# Tuning a helical minibinder against a DUF4760 domain-containing protein

The target, a DUF4760 domain-containing protein: MKLTTTSEMPQSAPLDNIEWWKLGVQAGAYAITWVIVFVGWRVNSAQNDRRDARKEVREYVDATAALIREAESHGMSFLSKDEADLSLYWATYFAVQRIDISTLPLPNISDVTRQLVSFRKLMTNKVTIGPESPLPPAADRRHLMFEVSRGANKFIAVLEDGYRKRYPLR

The starting binder, 73 residues long: GKEELEELLEFLEEFQEYLFELADDFEEEVDDYVDEYGDGDKEILKFFQRVDQEIFEAKFINQIAIYKVKKAL

Computed backbone of the complex, before any changes:
């Protein structure tokens, strides 16, 4: 496990960038995450012998894609306004929050993980920067709208690729 | 008072900028891992998903705090 080797980190102090945000963020979400993971594992183990597993995975992929499209739609609506709309700002953030890939048993989970991280950063670092921040000029907003569309399409394409790899055509 | 809220706002805004930089750095680390190892260790990828969720939630909670402090001023 190369990521378990903490001695390779560029460390000048024990609580620098990586160590600090591990400690600070982990403490706040640890109990909630632990409960969710534990319950999900128990439920997931019970389902893994079903003959309908293919249909269930299809439904999870479709539900995840729908959440990505919802986040895309809210982000597009936010960017299309001439002024920052606070309601659309929070709606976009909430839509991105609901995207969850933890239950997707896809063989390309590394690519799916990369797309999740990339899409969340796009939506929260570039689109919804601040609730009362001024919007960029119209040309820049149009460019961001293309980026959001491309990001959503790429994320969904990776999900579909994973599904085809798991359940290839006969 | 007002002075205390203004100092708190400045801290929260600086922390938000740090969180944006952290998200950028984390995406680069995830990209580097996936480029080198692909579908390597499934537990490491789940750890990345959890860390990404935590960074996202920190950005969200901090934005709420910034908004509430600005509203109080």
């Amino acid at each position: 496990m190369k990521l378990t080797t903490t001695s390779e980190m560029p460390q000048s102090a024990p609580l620098d960038n990586i160590e600090w945000w591990k400690l600070g963020v982990q403490a706040g979400a640890y109990a909630i995450t632990w409960v969710i993971v534990f319950v999900g594992w128990r439920v997931n183990s019970a389902q893994n012998d079903r003959r309908d597993a293919r249909k269930e995975v299809r439904e999870y992929v479709d539900a995840t894609a729908a959440l990505i499209r919802e986040a895309e739609s809210h982000g597009m609506s936010f960017l299309s306004k001439d002024e920052a709309d606070l309601s659309l700002y929070w709606a976009t953030y909430f839509a991105v929050q609901r995207i969850d890939i933890s239950t997707l048993p896809l063989p390309n989970i590394s690519d799916v993980t990369r797309q999740l991280v990339s899409f969340r950063k796009l939506m929260t670092n570039k689109v919804t920067i601040g609730p009362e921040s001024p919007l960029p000029p119209a040309a820049d907003r149009r460019h961001l709208m293309f980026e959001v569309s491309r990001g959503a399409n790429k994320f969904i394409a990776v999900l579909e690729d994973g599904y085809r790899k798991r359940y290839p055509l006969r | 008072g007002k002075e205390e809220l203004e100092e708190l706002l400045e801290f929260l805004e600086e922390f938000q900028e740090y969180l944006f930089e952290l998200a950028d750095d984390f995406e680069e680390e995830v990209d580097d891992y996936v480029d080198e190892y692909g579908d390597g260790d499934k537990e490491i990828l789940k750890f990345f998903q959890r860390v990404d969720q935590e960074i996202f939630e920190a950005k969200f909670i901090n934005q709420i705090a910034i908004y509430k402090v600005k509203k109080a001023l």

The binder has two helices joined by a loop. Helix 1 faces target Arg114, Val117 and Lys121, while the loop meets target Asn108 to Ser110. Helix 2 runs past target Thr113 and Arg120 to an aromatic patch around target Trp90, Tyr93 and Phe94.

All structures and binding effects here are computed rather than measured. Each candidate is compared with the parent sequence, meaning the best design so far.

## Helix 2 and the connecting loop

Should p.Leu22Ile, p.Glu57Met, p.Phe60Tyr and p.Tyr67Glu be adopted, the target is predicted to be held far more weakly. In the parent, binder Phe60 lies against the aromatic patch, and Tyr67 against target Leu86, Trp90, Pro131 and Glu132. Added polarity may disturb this packing, but the candidate cannot be placed reliably, so the cause stays uncertain.

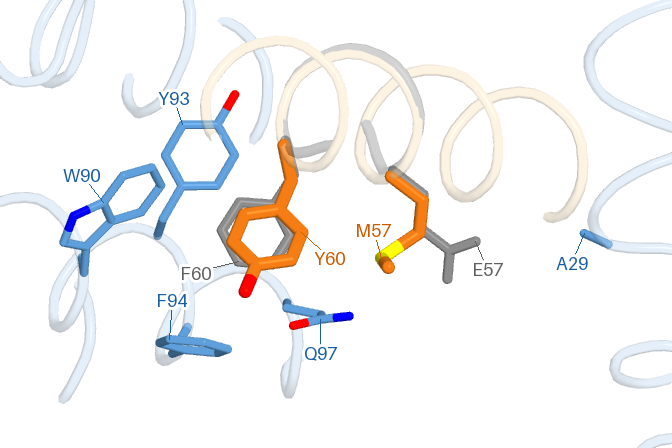
Binder p.Phe60Tyr and p.Glu57Met are laid onto the parent pose near target Trp90, Tyr93, Phe94 and Gln97, with old side chains gray, new ones orange and target residues blue. The close-ups each come from a single predicted structure, whose polar contacts are dashed; the discussion ignores those that don't recur across predictions.

The candidate with p.Phe26Val, p.Asp39Glu, p.Asp41Ser and p.Gln49Met is a weaker predicted binder than the parent sequence. Binder Glu39 preserves the loop's hydrogen bonds, but the smaller Val26 loses target Val117, and Met49 gives up the hydrogen bond to target Thr113. Either loss could matter, as could the accompanying shift in pose.

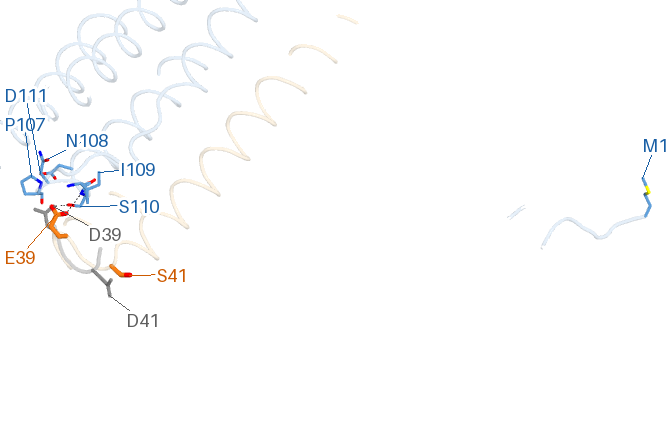
Binder p.Asp39Glu and p.Asp41Ser are shown with target Asn108, Ile109 and Ser110.

Modelled binding with p.Gln49Leu, p.Val51Pro and p.Gln63Lys trails the parent's by a wide margin, and no trustworthy pose emerges. The replaced glutamines hydrogen-bond to target Thr113, Tyr89 and the Ile129 backbone. Binder Val51 has no lasting target contact, but proline lacks a backbone amide hydrogen and could disrupt helix 2.

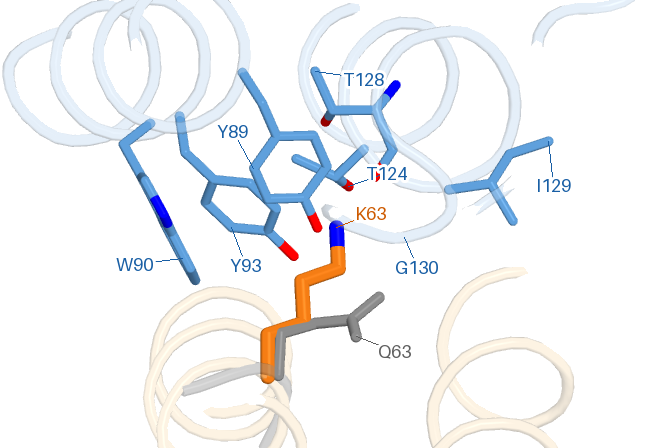
Binder p.Gln63Lys is laid onto the parent pose near target Tyr89, Trp90 and Ile129.

With p.Phe60Leu, the binder is predicted to grip the target better, and this becomes the parent sequence. Binder Leu60 keeps the packing against target Trp90, Tyr93 and Phe94, and its backbone gains a hydrogen bond to Tyr93. A smaller hydrophobic side chain may let the helix settle more comfortably among these rings.

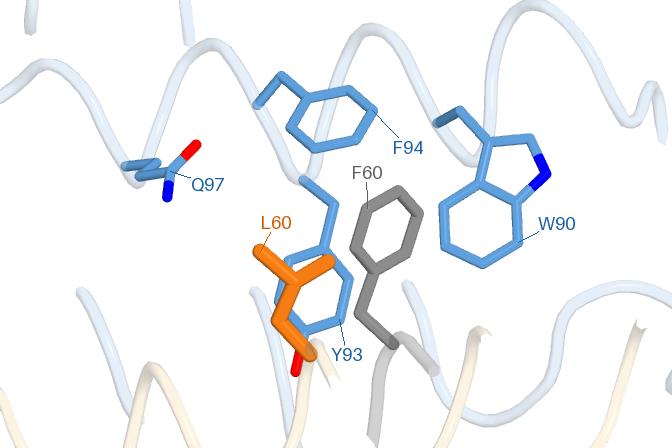
Binder p.Phe60Leu is shown with target Trp90, Tyr93, Phe94 and Gln97.

## Around target Lys121 and Ile129

The mutation p.Phe20Leu gives looser predicted binding than the parent sequence. On helix 1, Leu20 retains the packing and backbone hydrogen bond with target Asn125 but no longer reaches target Ile129. The substitution that suits position 60 seems to remove useful hydrophobic reach here.

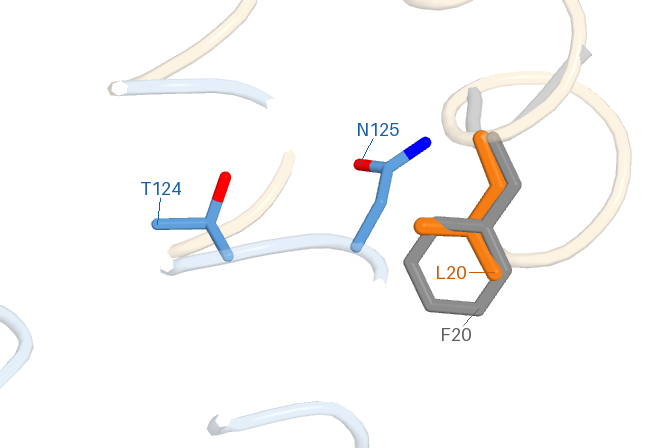
Binder p.Phe20Leu appears beside target Thr124 and Asn125, with the parent laid onto the new pose.

The candidate with p.Ala58Val and p.Gln63Leu is expected to bind less tightly than the parent. Binder position 58 has no stable target contact either way. Leu63 rests against target Trp90 and Tyr93 but cannot make glutamine's hydrogen bonds to target Tyr89 and the Ile129 backbone, a plausible cost.

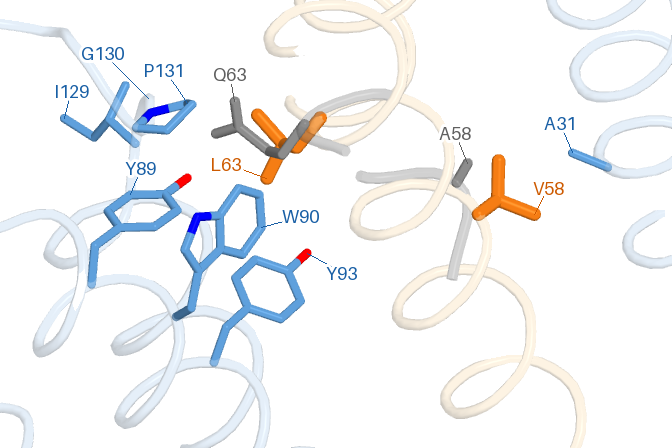
Binder p.Gln63Leu and p.Ala58Val are shown with target Tyr89, Trp90, Tyr93 and Ile129.

Should p.Glu27Lys be adopted, the predicted hold on the target becomes far weaker. Binder Glu27 forms a salt bridge with target Lys121 and a hydrogen bond with target Ser118. Lysine would set positive charge against positive charge, so repulsion is likely, though there is no dependable pose to inspect.

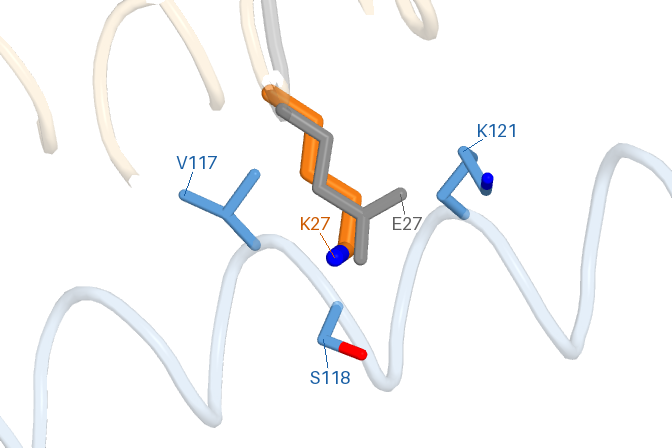
Binder p.Glu27Lys is laid onto the parent pose beside target Val117, Ser118 and Lys121.

The p.Phe20Gln candidate is computed to be a much weaker binder than the parent. Like leucine, glutamine keeps target Asn125 and loses target Ile129, again suggesting that a large nonpolar group belongs here. The pose also moves, and binder Asp39 loses contacts with target Asn108 and Ile109.

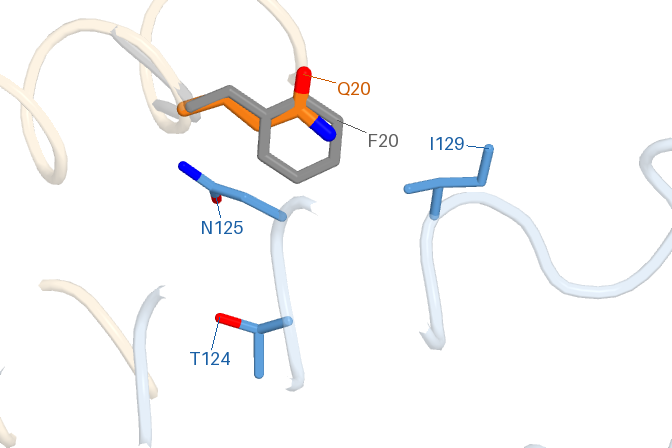
Binder p.Phe20Gln appears near target Thr124, Asn125 and Ile129, with the parent laid onto the new pose.

## Along helix 2 toward target Glu132

Predicted binding with p.Arg50Lys and p.Glu57Asp resembles that of the parent, which stays in place. Both mutations preserve charge, but binder position 50 loses its packing against target Trp34 and Val37, and the shorter Asp57 only grazes target Gln97 instead of hydrogen-bonding to it. These contacts seem to contribute little.

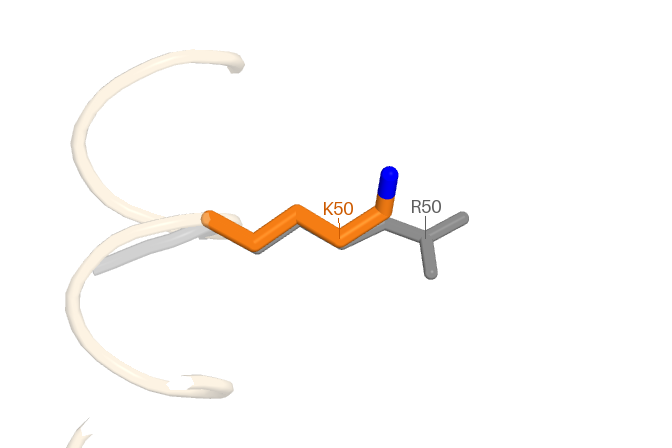
Binder p.Arg50Lys is shown with the parent laid onto the new pose and no target residue close enough to draw.

With p.Phe48Leu and p.Gln63Asn, the modelled grip improves, and both mutations carry forward. Position 48 gives up only a marginal contact with target Thr113. Binder Asn63 keeps the hydrogen bond to target Tyr89 while trading target Trp90 and Ile129 for Pro131, and binder Gln16 picks up the Ile129 backbone. A shorter amide may fit better, although neither mutation is tested alone.

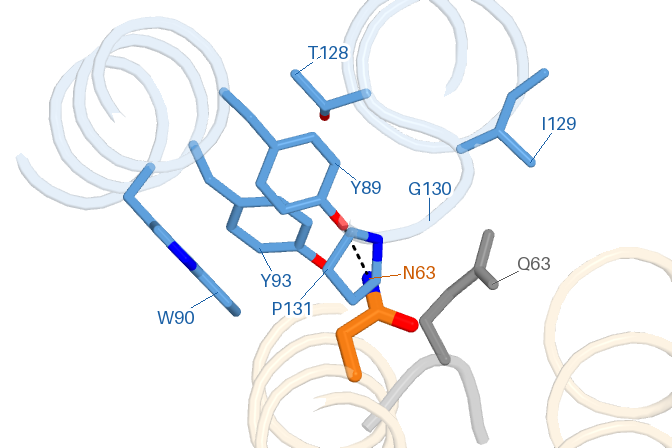
Binder p.Gln63Asn is shown with target Tyr89, Trp90, Ile129 and Pro131.

Together, p.Gln16Arg, p.Glu27Asp, p.Ile64Met and p.Tyr67Asp give tighter predicted binding and form the next parent sequence. Binder Arg16 exchanges the bond to target Ile129 for a salt bridge with target Glu132. Asp27 loses target Ser118 but keeps the bridge to Lys121. Met64 packs against target Trp90 as isoleucine does, while Asp67 retains target Pro131 and swaps Leu86 and Glu132 for Trp90. The new charge pair may explain the gain, even though binder Glu13 now sits near the like-charged target Glu132.

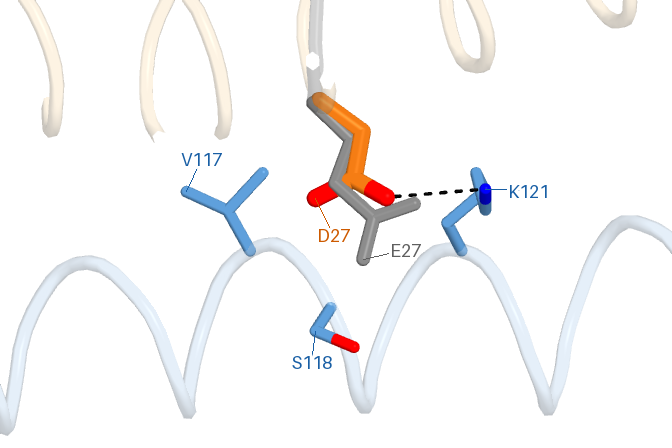
Binder p.Glu27Asp appears beside target Val117, Ser118 and Lys121, with the parent laid onto the new pose.

## The middle of helix 2 and the face of helix 1

The p.Ile55Phe candidate is expected to bind less tightly than the parent. Neither side chain engages the target steadily, yet binder Asp39 loses target Asn108 and its bonds to the Ile109 and Ser110 backbone. Local contacts do not explain this distant effect.

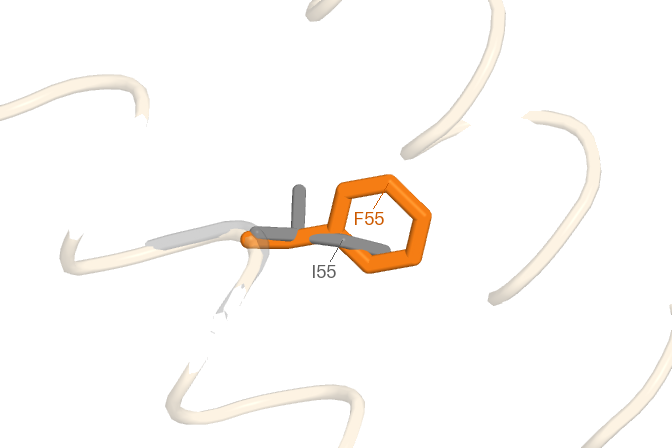
Binder p.Ile55Phe is shown with the parent laid onto the new pose and no target residue within drawing range.

Should p.Tyr18Phe, p.Gln49Arg and p.Gln53Lys be adopted, the target is predicted to be held much more weakly. Position 18 stays out of steady contact. Arg49 loses target Ile101 and Thr113, Lys53 loses the hydrogen bond to target Arg120, and binder Asp39 again slips. Extra positive charge probably suits this already basic surface poorly.

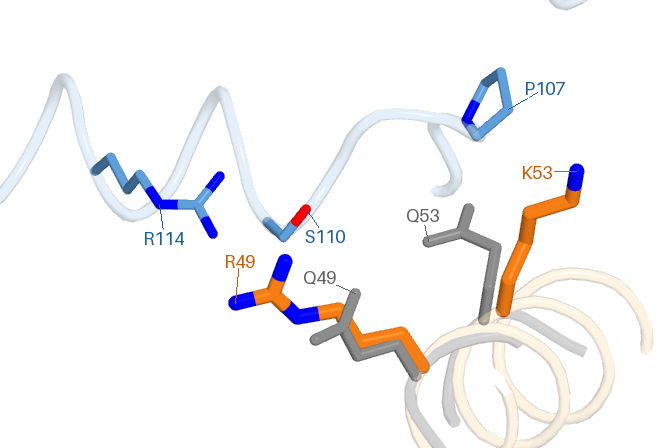
Binder p.Gln49Arg and p.Gln53Lys appear with target Pro107, Ser110 and Arg114, with the parent laid onto the new pose.

The candidate with p.Glu13Arg, p.Glu14Asp and p.Ala23Tyr is a stronger predicted binder and becomes the parent sequence. Arg13 turns the like-charge encounter with target Glu132 into a salt bridge. Tyr23 lies against target Arg120 and Lys121, where alanine hardly reaches the surface, and Asp14 has no steady partner. Charge pairing and added packing may both help, outweighing losses that include binder Val30's contact with target Val117.

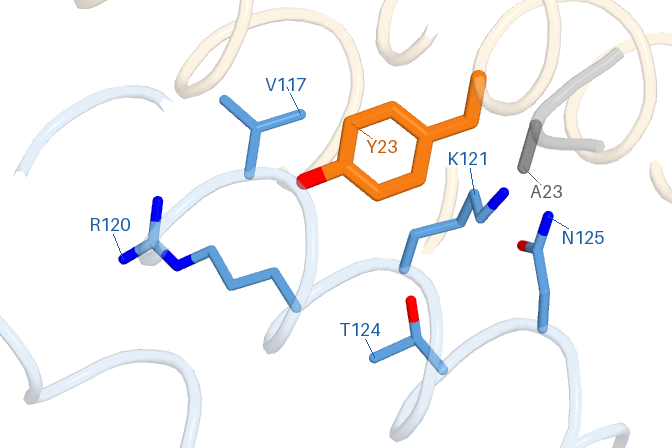
Binder p.Ala23Tyr is shown with target Val117, Arg120, Lys121 and Asn125.

Computed binding with p.Arg50Tyr is about level with the parent's, so the mutation is not kept. Binder Arg50 touches target Val39 in this parent, whereas tyrosine finds no lasting contact. As with lysine here, losing the arginine's packing appears to cost little.

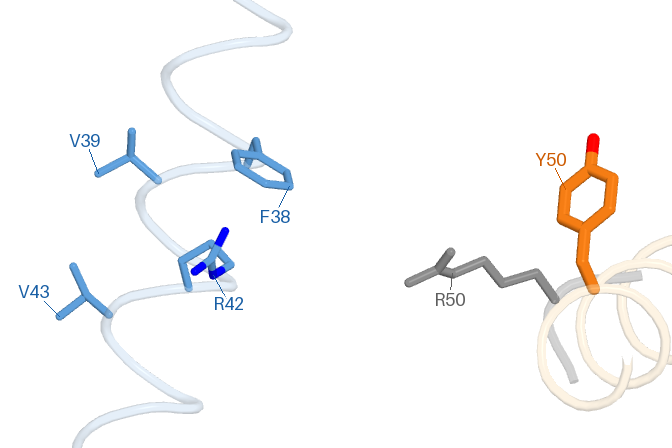
Binder p.Arg50Tyr is shown with target Phe38, Val39, Arg42 and Val43.

## The whole interface

The best design overall combines p.Glu13Arg, p.Glu14Asp, p.Gln16Arg, p.Ala23Tyr, p.Glu27Asp, p.Phe48Leu, p.Phe60Leu, p.Gln63Asn, p.Ile64Met and p.Tyr67Asp. Its interface is modelled with confidence, and its predicted binding is far better than the starting binder's.

Its sequence: GKEELEELLEFLRDFREYLFELYDDFDEEVDDYVDEYGDGDKEILKFLQRVDQEIFEAKLINNMAIDKVKKAL

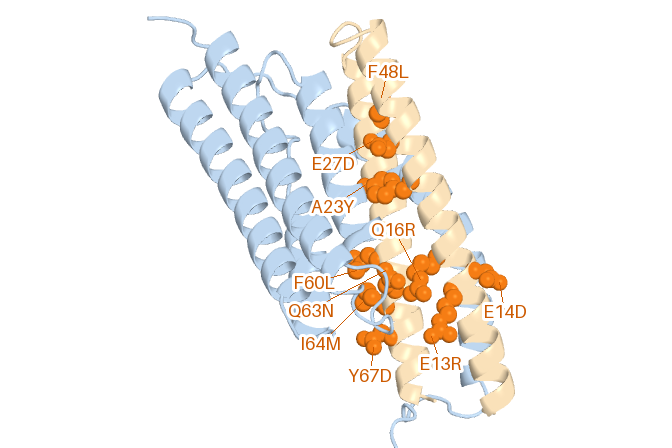
The final complex shows the target in pale blue and the binder in pale orange, with side chains that differ from the start as orange spheres.

On helix 1, the predictions favor matching the target's local charge: acids at binder positions 24 and 27 for target Lys121, acids at 31 and 35 for target Arg114, and arginines at 13 and 16 for target Glu132. They also favor phenylalanine at 20, reaching target Ile129, and possibly tyrosine at 23. In the loop, the best design keeps Asp39 bonded to the target backbone.

On helix 2, they favor hydrophobic packing against the aromatic patch, with Phe56 retained and leucine preferred to phenylalanine at 60. Neutral, hydrogen-bonding amides appear to suit 49, 53 and 63, while 50 tolerates change. The preferences at 20, 27 and 60 are the firmest, because single mutations isolate them.

The predictions argue against lysine at binder position 27, smaller side chains at 20 and phenylalanine at 55. Less certainly, since these come with other mutations, they also discourage positive charge at 49, 53 or 63 and proline within helix 2.